A helical minibinder against profilin

The target is profilin from the sea slug family Plakobranchidae, a member of a group of small actin-binding proteins. The site considered here centres on a strand running from Thr90 to Met94, with Arg104 on a neighbouring strand and a loop from Gly95 to Arg98. On one side is a helical stretch bearing Leu75, Arg78 and Val79, and on the other a helix bearing Phe135 and Glu139.

Target sequence: MAPDKSKSRTNSTQSSTSSCDNKWEVYTQTLIEKGAVSGFGVYSNTHYHKWTSTLGFRVKPEELRVIISGFEDELPLRVEGIWINNTIYTFTRMGLNRRVMVGRNTASGAGCVLYLCRTCLLVATCEAQQSSLCFTTIERLGDVLTARDF

The starting binder is a helical protein of 93 residues: SEEEEFEKQAEKTLKDLEKLAKKKNSKTVSKMLMNAKQAKAIVEEELKEEKSEKLRKEMAANINLWARMIKILIPIFYKKLKEEEEEEKEEKN

In silico complex, binder last:
Amino acid sequence: MAPDKSKSRTNSTQSSTSSCDNKWEVYTQTLIEKGAVSGFGVYSNTHYHKWTSTLGFRVKPEELRVIISGFEDELPLRVEGIWINNTIYTFTRMGLNRRVMVGRNTASGAGCVLYLCRTCLLVATCEAQQSSLCFTTIERLGDVLTARDF
Amino acid sequence: SEEEEFEKQAEKTLKDLEKLAKKKNSKTVSKMLMNAKQAKAIVEEELKEEKSEKLRKEMAANINLWARMIKILIPIFYKKLKEEEEEEKEEKN
């Protein structure tokens, strides 16, 4: 289940330090259990703060900046590749709605799927055989979050 | 057909750029051209096995942009080749 934007209503009662983080963590583990991703994270668009990630998944702030800029102008990514935690992915396509971009590491066959919401970026990686499920799952999640004004 | 003509023109332009990058000994431009070529090949292979009509339409649209994508990339590649030539002249001077 995608996190609810109505988090602001629960913020008025700040007795539990990690209730929002727990919801994100449960969701990220569910993605792993479904076999949709090998790694996943959600990062703020403006300061690149990590909202959640699967265990051990990292993306550098400078990598995030370049990826987010690529949704405005994808040519640098098409030319130089998409870098995620020092791993390069060939930029293969931009979705027709220009909210999702897809890459493939040509050496390993691994894939990546990046979805830009209004306030955050979804970053996912997958094994070669997971690529179709990864794309469908991340696009659906991003669409849900976008509909909730994330 | 017109789509076949666009594809042939994009391939010819890409080959011409590859030859120029090799003649100029540009590793950077050659890598950029290889990335663009690999991207097309990857999507073409994925299209062969994709059953979702939505995704097939998306993949076809990205393949059909090859001619337009090459036109957009040509000035970037040419600018990079000129920048590399200027850097070589400065190192020799």
């Amino acid at each position: 289940m995608a996190p609810d934007k109505s988090k602001s209503r629960t913020n008025s009662t700040q007795s539990s330090t990690s209730s929002c983080d727990n919801k994100w963590e449960v969701y990220t583990q569910t993605l792993i259990e479904k076999g949709a991703v090998s790694g996943f994270g959600v990062y703020s668009n403006t300061h690149y703060h990590k909202w959640t990630s699967t265990l051990g998944f990292r993306v550098k702030p400078e990598e995030l900046r370049v990826i987010i800029s690529g949704f405005e102008d994808e040519l640098p990514l098409r030319v130089e590749g998409i870098w995620i935690n020092n791993t390069i992915y060939t930029f293969t396509r931009m979705g027709l709605n220009r909210r999702v971009m897809v890459g493939r590491n040509t050496a390993s066959g691994a894939g990546c799927v990046l979805y830009l919401c209004r306030t955050c970026l979804l970053v996912a990686t997958c094994e070669a055989q997971q690529s179709s499920l990864c794309f469908t799952t991340i696009e659906r999640l991003g669409d849900v979050l976008t509909a909730r004004d994330f | 057909s017109e789509e076949e003509e666009f594809e042939k023109q994009a391939e010819k332009t890409l080959k011409d750029l590859e030859k120029l990058a090799k003649k100029k000994n540009s590793k950077t431009v050659s890598k950029m051209l290889m990335n663009a070529k690999q991207a097309k090949a990857i999507v073409e292979e994925e299209l062969k096995e994709e059953k979702s009509e939505k995704l097939r339409k998306e993949m076809a649209a990205n393949i059909n942009l090859w001619a337009r994508m090459i036109k957009i990339l040509i000035p970037i590649f040419y600018k990079k080749l000129k920048e590399e030539e200027e850097e070589e002249k400065e190192e020799k001077n």

All structures and outcomes described here come from computed models of the complex, and none has been measured. Each variant is compared with the baseline, the best design up to that point.

With Lys54Arg, the predicted association of the binder with the target improves. Lys54, in the binder's third helix, forms a salt bridge with target Glu139, and arginine preserves it. Its broad guanidinium group may pair more favourably with the carboxylate. Elsewhere, binder Gln38 comes to rest on target Thr106 and binder Glu58 gains a hydrogen bond to the backbone of target Gly95, so the benefit need not be purely local. The change enters the baseline.

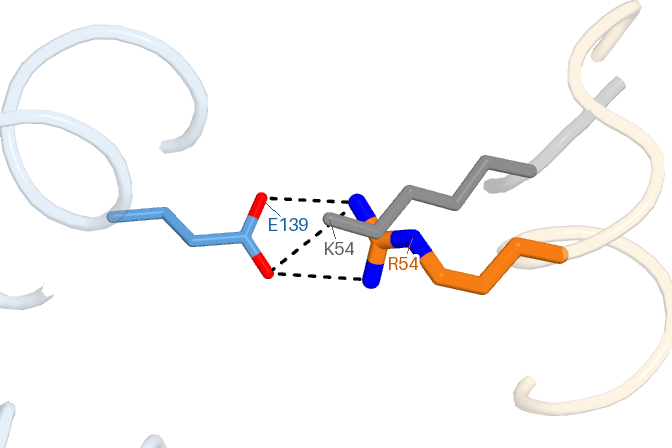
Lys54Arg beside target Glu139, with the old side chain in gray, the new one in orange and target residues in blue. Dashes in these pictures mark polar contacts in a single prediction; some don't hold up in repeat predictions, and the text doesn't count them.

Should Lys89Gly be made, recognition of the target is predicted to improve greatly. Neither residue at this position, near the end of the third helix, has a steady target contact. The interface nevertheless rearranges: binder Leu17 meets target Leu75 as binder Ile72 leaves it, and binder Val43 takes over from Glu58 in packing against target Arg93. Binder Asp16 also approaches the like charge of target Asp73. The effect appears indirect, and the contacts do not explain its size. Gly89 is carried forward.

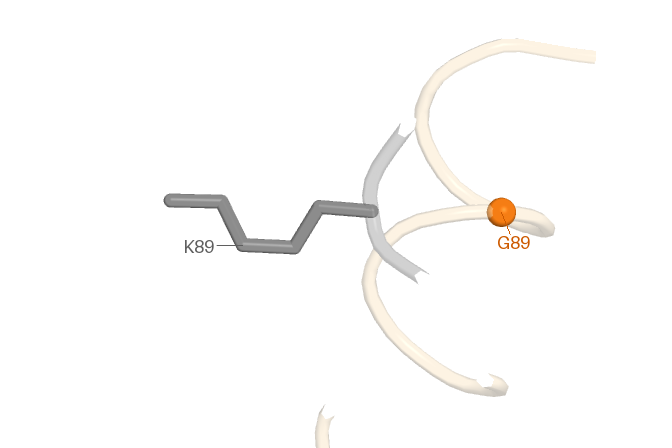
Lys89Gly, with the old binder superposed on the new pose and no target residue near enough to draw.

For the Thr13Leu variant, computed binding is much weaker than that of the baseline. Thr13, in the binder's first helix, lies against target Leu75, whereas leucine finds no lasting partner. The Leu17 and Val43 contacts just acquired disappear, and Asp16 moves away from target Asp73. New hydrogen bonds from binder Asn35 and Gln38 to target Thr90 and Thr106 do not compensate. Leucine might seem a natural partner for Leu75, but its extra bulk may disturb the seating of the helix. Thr13 stays.

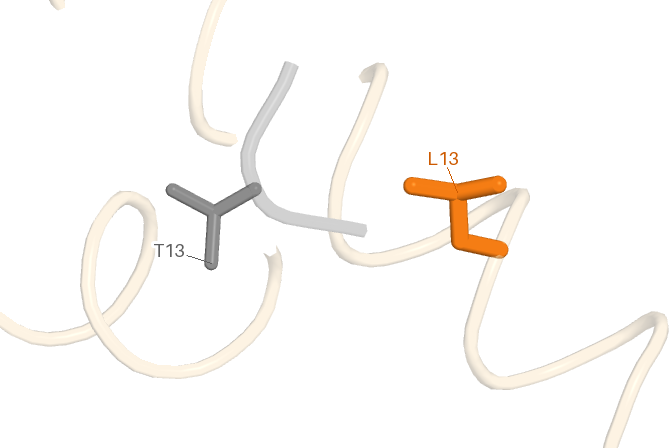
Thr13Leu, with the old binder superposed on the new pose and no target residue within drawing range.

Glu3Ile, applied to the baseline, yields a much looser binder in the prediction. Glu3, at the start of the first helix, only grazes target Leu96, and isoleucine holds no steady contact. Again the binder loses the packing of Leu17 on target Leu75 and Val43 on target Arg93, although its Leu73 now reaches Leu75. So faint an original contact hardly accounts for the loss, which suggests a wider shift in how the binder sits. The change is discarded.

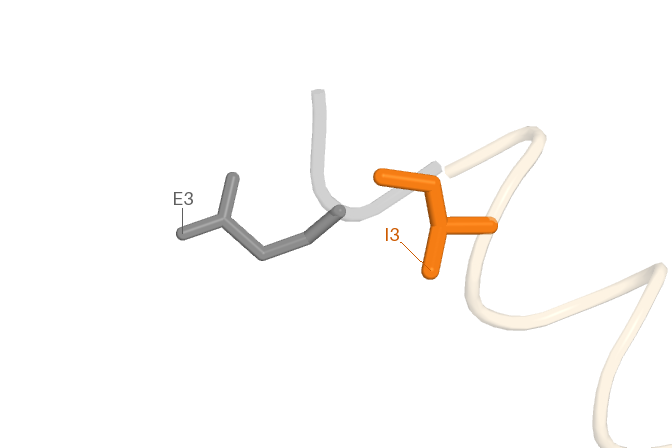
Glu3Ile, with the old binder overlaid on the new pose and no target residue close enough to show.

In this binder, Glu3Tyr sharply reduces predicted binding. Tyrosine also fails to engage the target, and the same Leu17 and Val43 contacts are lost. A branched aliphatic residue and an aromatic one thus fare alike. Both remove a negative charge near a helix amino terminus, where it is generally stabilising, and this may be their shared cost. Glu3 is retained.

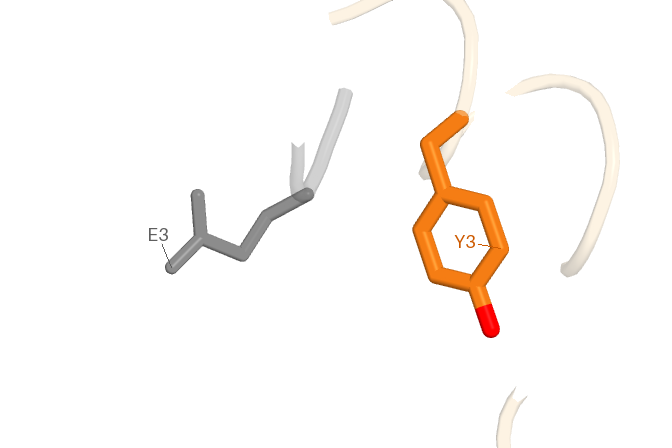
Glu3Tyr, with the old binder overlaid on the new pose and no target residue near enough to appear.

With Leu81Val, the modelled association becomes much stronger. Position 81 lies in the third helix and has no steady target contact with either side chain. Binder Asn35 gains a hydrogen bond to the backbone of target Arg78, while binder Met32 and Val43 part from target Val79 and Arg93, respectively. The smaller residue may adjust how the binder's helices settle together, but these contacts give no clear explanation. Val81 joins Arg54 and Gly89 in the baseline.

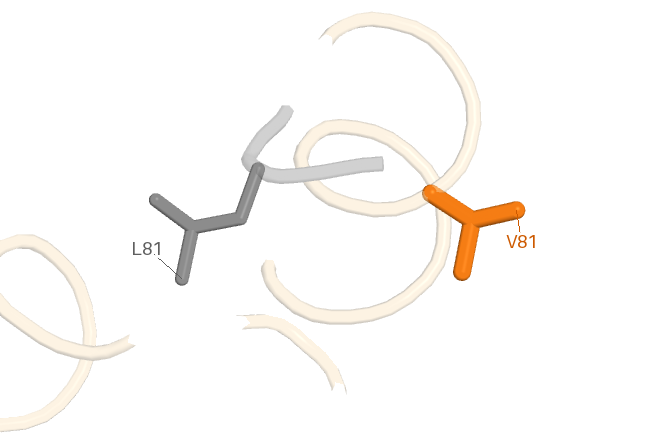
Leu81Val, with the old binder superposed on the new pose and no target residue close enough to draw.

Should Asn35Gly be made, recognition is expected to continue essentially unaltered. Removing this side chain from the second helix eliminates the hydrogen bond to the backbone of target Arg78. Meanwhile binder Met32 returns to target Val79, binder Lys57 touches target Leu96, and binder Gln9 bonds to the backbone of target Glu72. The Asn35 bond therefore seems either minor or readily compensated. The baseline stands.

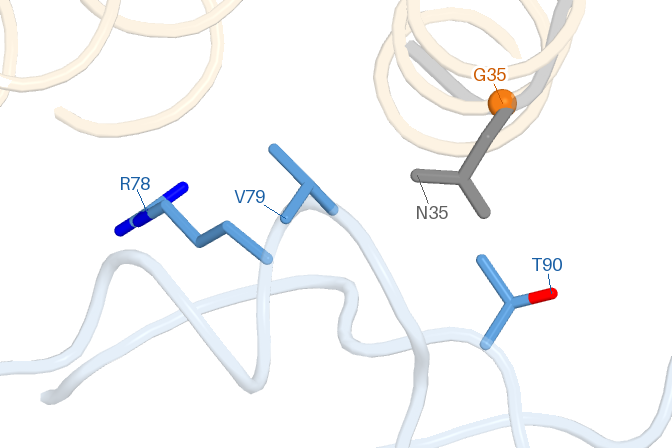
Asn35Gly near target Arg78, Val79 and Thr90.

The Glu58Ala variant is predicted to bind about as strongly as the baseline. Glu58, in the third helix, forms a salt bridge with target Arg93, lies against Gly95 and Leu96, and makes a hydrogen bond to the Leu96 backbone. Alanine merely brushes Leu96. A well-connected residue can evidently be dispensable in the model, perhaps because its polar interactions only repay the cost of shedding water. With no gain, the change is not adopted.

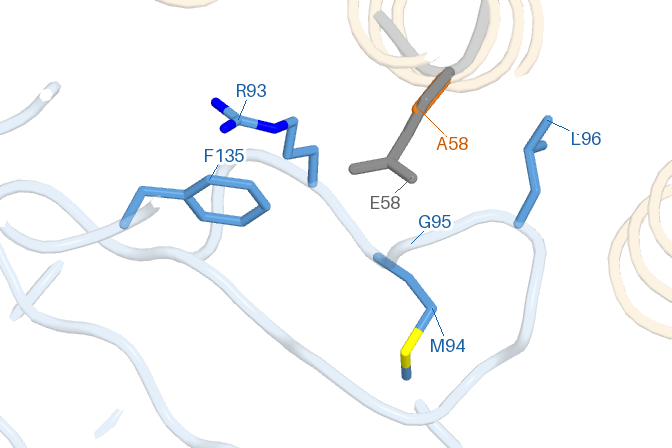
Glu58Ala with target Arg93, Met94, Gly95, Leu96 and Phe135.

Glu2Met yields a binder whose computed affinity is roughly equivalent to the baseline's. Both side chains, at the tip of the first helix, rest against target Leu96 and Asn97. This contact seems to need neither a charge nor a more hydrophobic partner, in contrast to the sensitivity of binder position 3 next door. Glu2 remains.

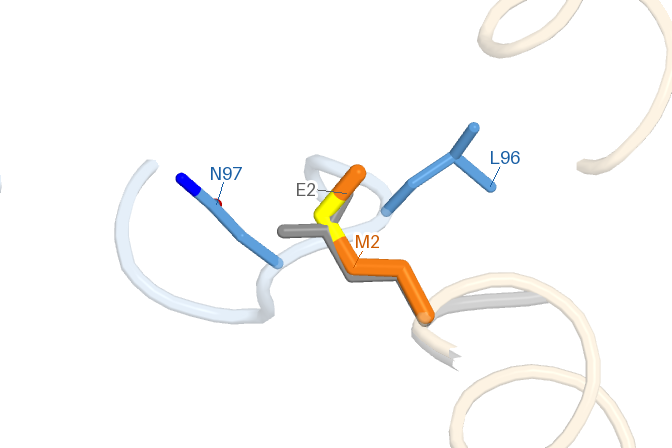
Glu2Met beside target Leu96 and Asn97.

In this binder, Phe6Ile does not appreciably alter predicted binding. Phe6, in the first helix, covers target Met94 and Leu96. The smaller isoleucine keeps only Leu96, and binder Glu2 loses its hold on the target loop. An aromatic ring appears unnecessary here, at least while a hydrophobic side chain still meets Leu96. The baseline keeps Phe6.

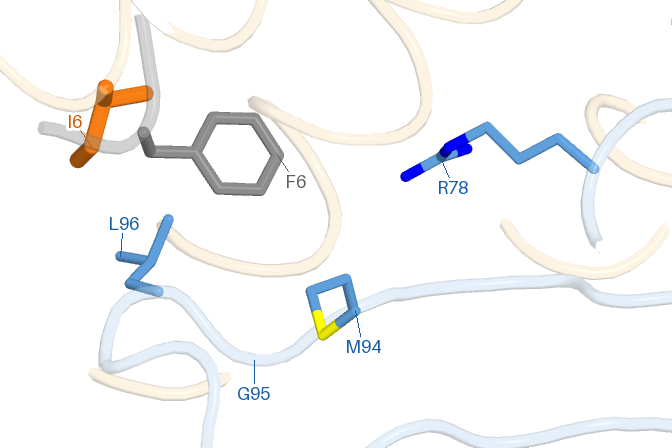
Phe6Ile with target Arg78, Met94, Gly95 and Leu96.

With Ile42Tyr, the predicted association seems to hold. Ile42, in the second helix, sits on target Thr92 and Arg104. Tyrosine keeps both and extends to Thr106, while binder Val43 regains target Arg93. There appears to be room for a ring over these strands, but filling it brings no clear reward, so Ile42 stays.

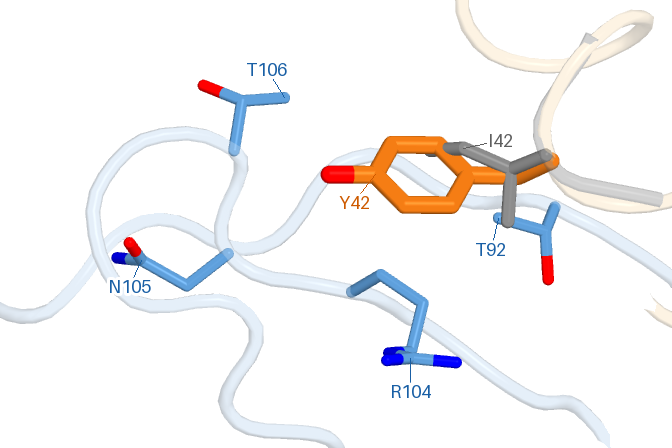
Ile42Tyr against target Thr92, Arg104, Asn105 and Thr106.

Should Glu46Gln be made, modelled recognition remains much the same. Glu46, in the second helix, forms salt bridges with target Arg93 and Arg104. Glutamine, similar in shape but neutral, offers a hydrogen bond to Arg93 instead. Although an acid looks well matched to this basic patch, a polar amide seems to suffice. The baseline is unchanged.

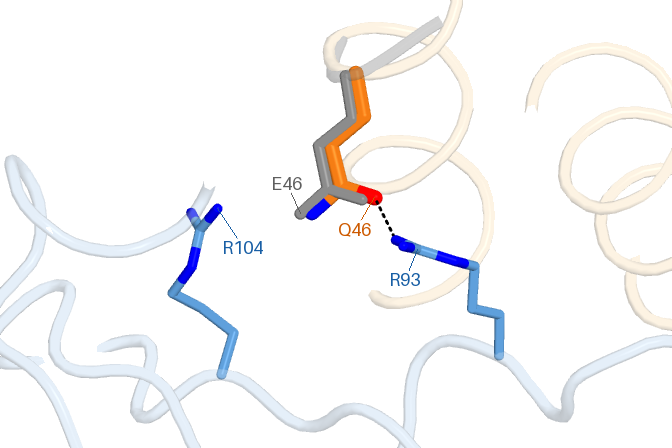
Glu46Gln facing target Arg93 and Arg104.

For the Trp66Arg variant, predicted binding is far weaker than for the baseline. Trp66, in the third helix, nestles against target Arg78, Phe91 and Thr92 and donates a hydrogen bond to the Thr92 backbone. With arginine, the model cannot place the binder reliably, so no new contacts can be assigned. The likely reason is that a broad, rigid ring gives way to a flexible cation beside the positive Arg78. Trp66 is kept.

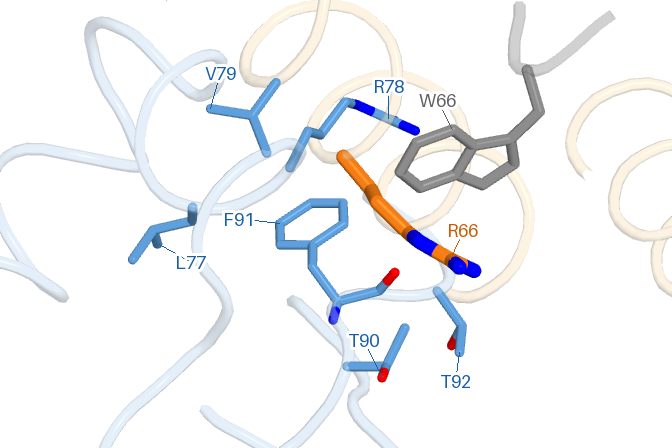
Trp66Arg, with the variant superposed on the earlier pose, among target Leu77, Arg78, Val79, Thr90, Phe91 and Thr92.

Asn62Gln, applied to the baseline, gives a binder of similar computed affinity. Asn62, a turn before Trp66, makes hydrogen bonds to target Arg78 and the Met94 backbone and lies against Arg93. The longer amide preserves all this and adds packing on Met94, and binder Val43 again reaches Arg93. However, binder Glu58 loses its salt bridge, Phe6 leaves target Met94 and Glu2 leaves target Leu96. Gains and losses may cancel, and Asn62 remains.

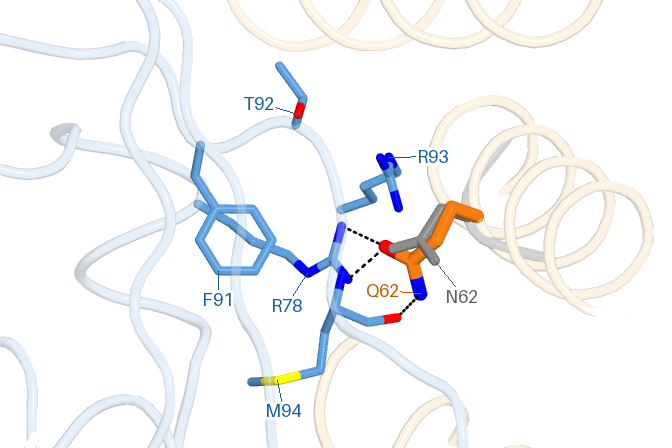
Asn62Gln with target Arg78, Phe91, Thr92, Arg93 and Met94.

In this binder, Leu17Phe leaves predicted binding about where it was. Leu17, in the first helix, touches target Leu75, and phenylalanine spans both Leu75 and Val79. Binder Leu20 and Met32 also close on Val79, but binder Glu58 nears the like charge of target Glu139. That repulsion could offset the wider hydrophobic contact. The change is not taken up.

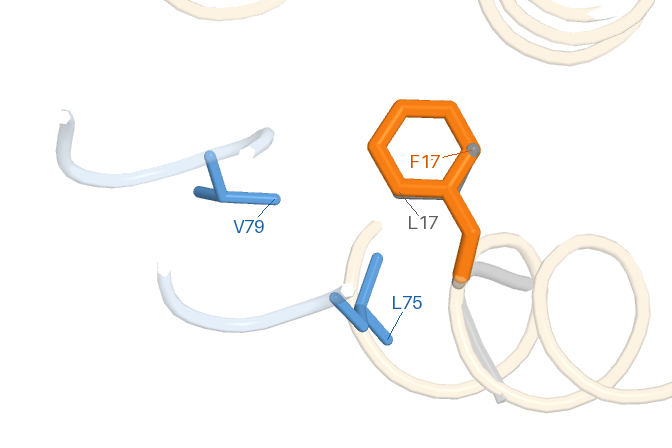
Leu17Phe beside target Leu75 and Val79.

With Val43Leu, the modelled association is essentially maintained. Val43, in the second helix, rests on target Thr92. Leucine reaches Arg93 as well, and binder Glu58 adds packing on that arginine. As at position 42, a larger side chain fits without evident benefit, and Val43 stays.

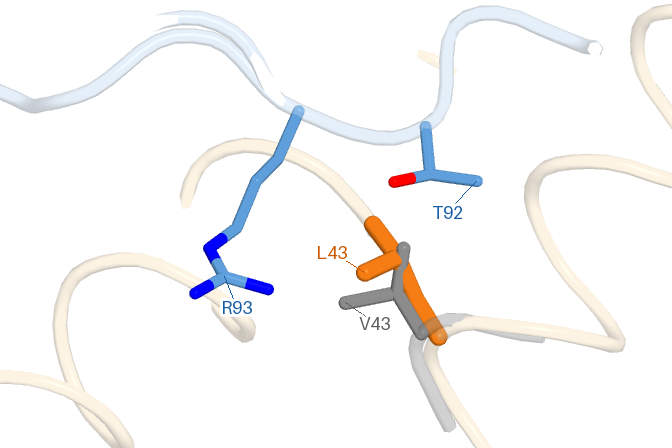
Val43Leu against target Thr92 and Arg93.

The best design overall carries Lys54Arg, Leu81Val and Lys89Gly. It is predicted to bind far better than the starting design, with a confidently modelled interface.

Final sequence: SEEEEFEKQAEKTLKDLEKLAKKKNSKTVSKMLMNAKQAKAIVEEELKEEKSERLRKEMAANINLWARMIKILIPIFYKKVKEEEEEEGEEKN

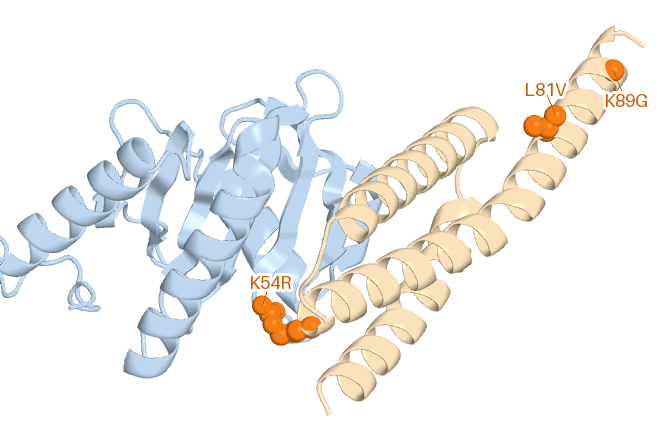
The whole final complex, with the target in pale blue, the binder in pale orange and the side chains that differ from the start as orange spheres.

For this target, the predictions favour tryptophan at binder position 66, set against target Arg78, Phe91 and Thr92, with a small residue such as threonine at 13 by target Leu75 and arginine at 54 opposite target Glu139. Around these, hydrophobic side chains at binder positions 6, 17, 42 and 43 cover target Leu96, Leu75 and Thr92, with some latitude in size. Either amide suits position 62, and an acid or amide suits 46, while the side chains of Asn35 and Glu58 are individually dispensable.

The predictions argue against arginine at 66, leucine at 13, and isoleucine or tyrosine in place of Glu3. They give little reward for simply adding contact area. The largest predicted gains come from Val81 and Gly89, neither of which steadily touches the target, so positions outside the interface deserve attention too.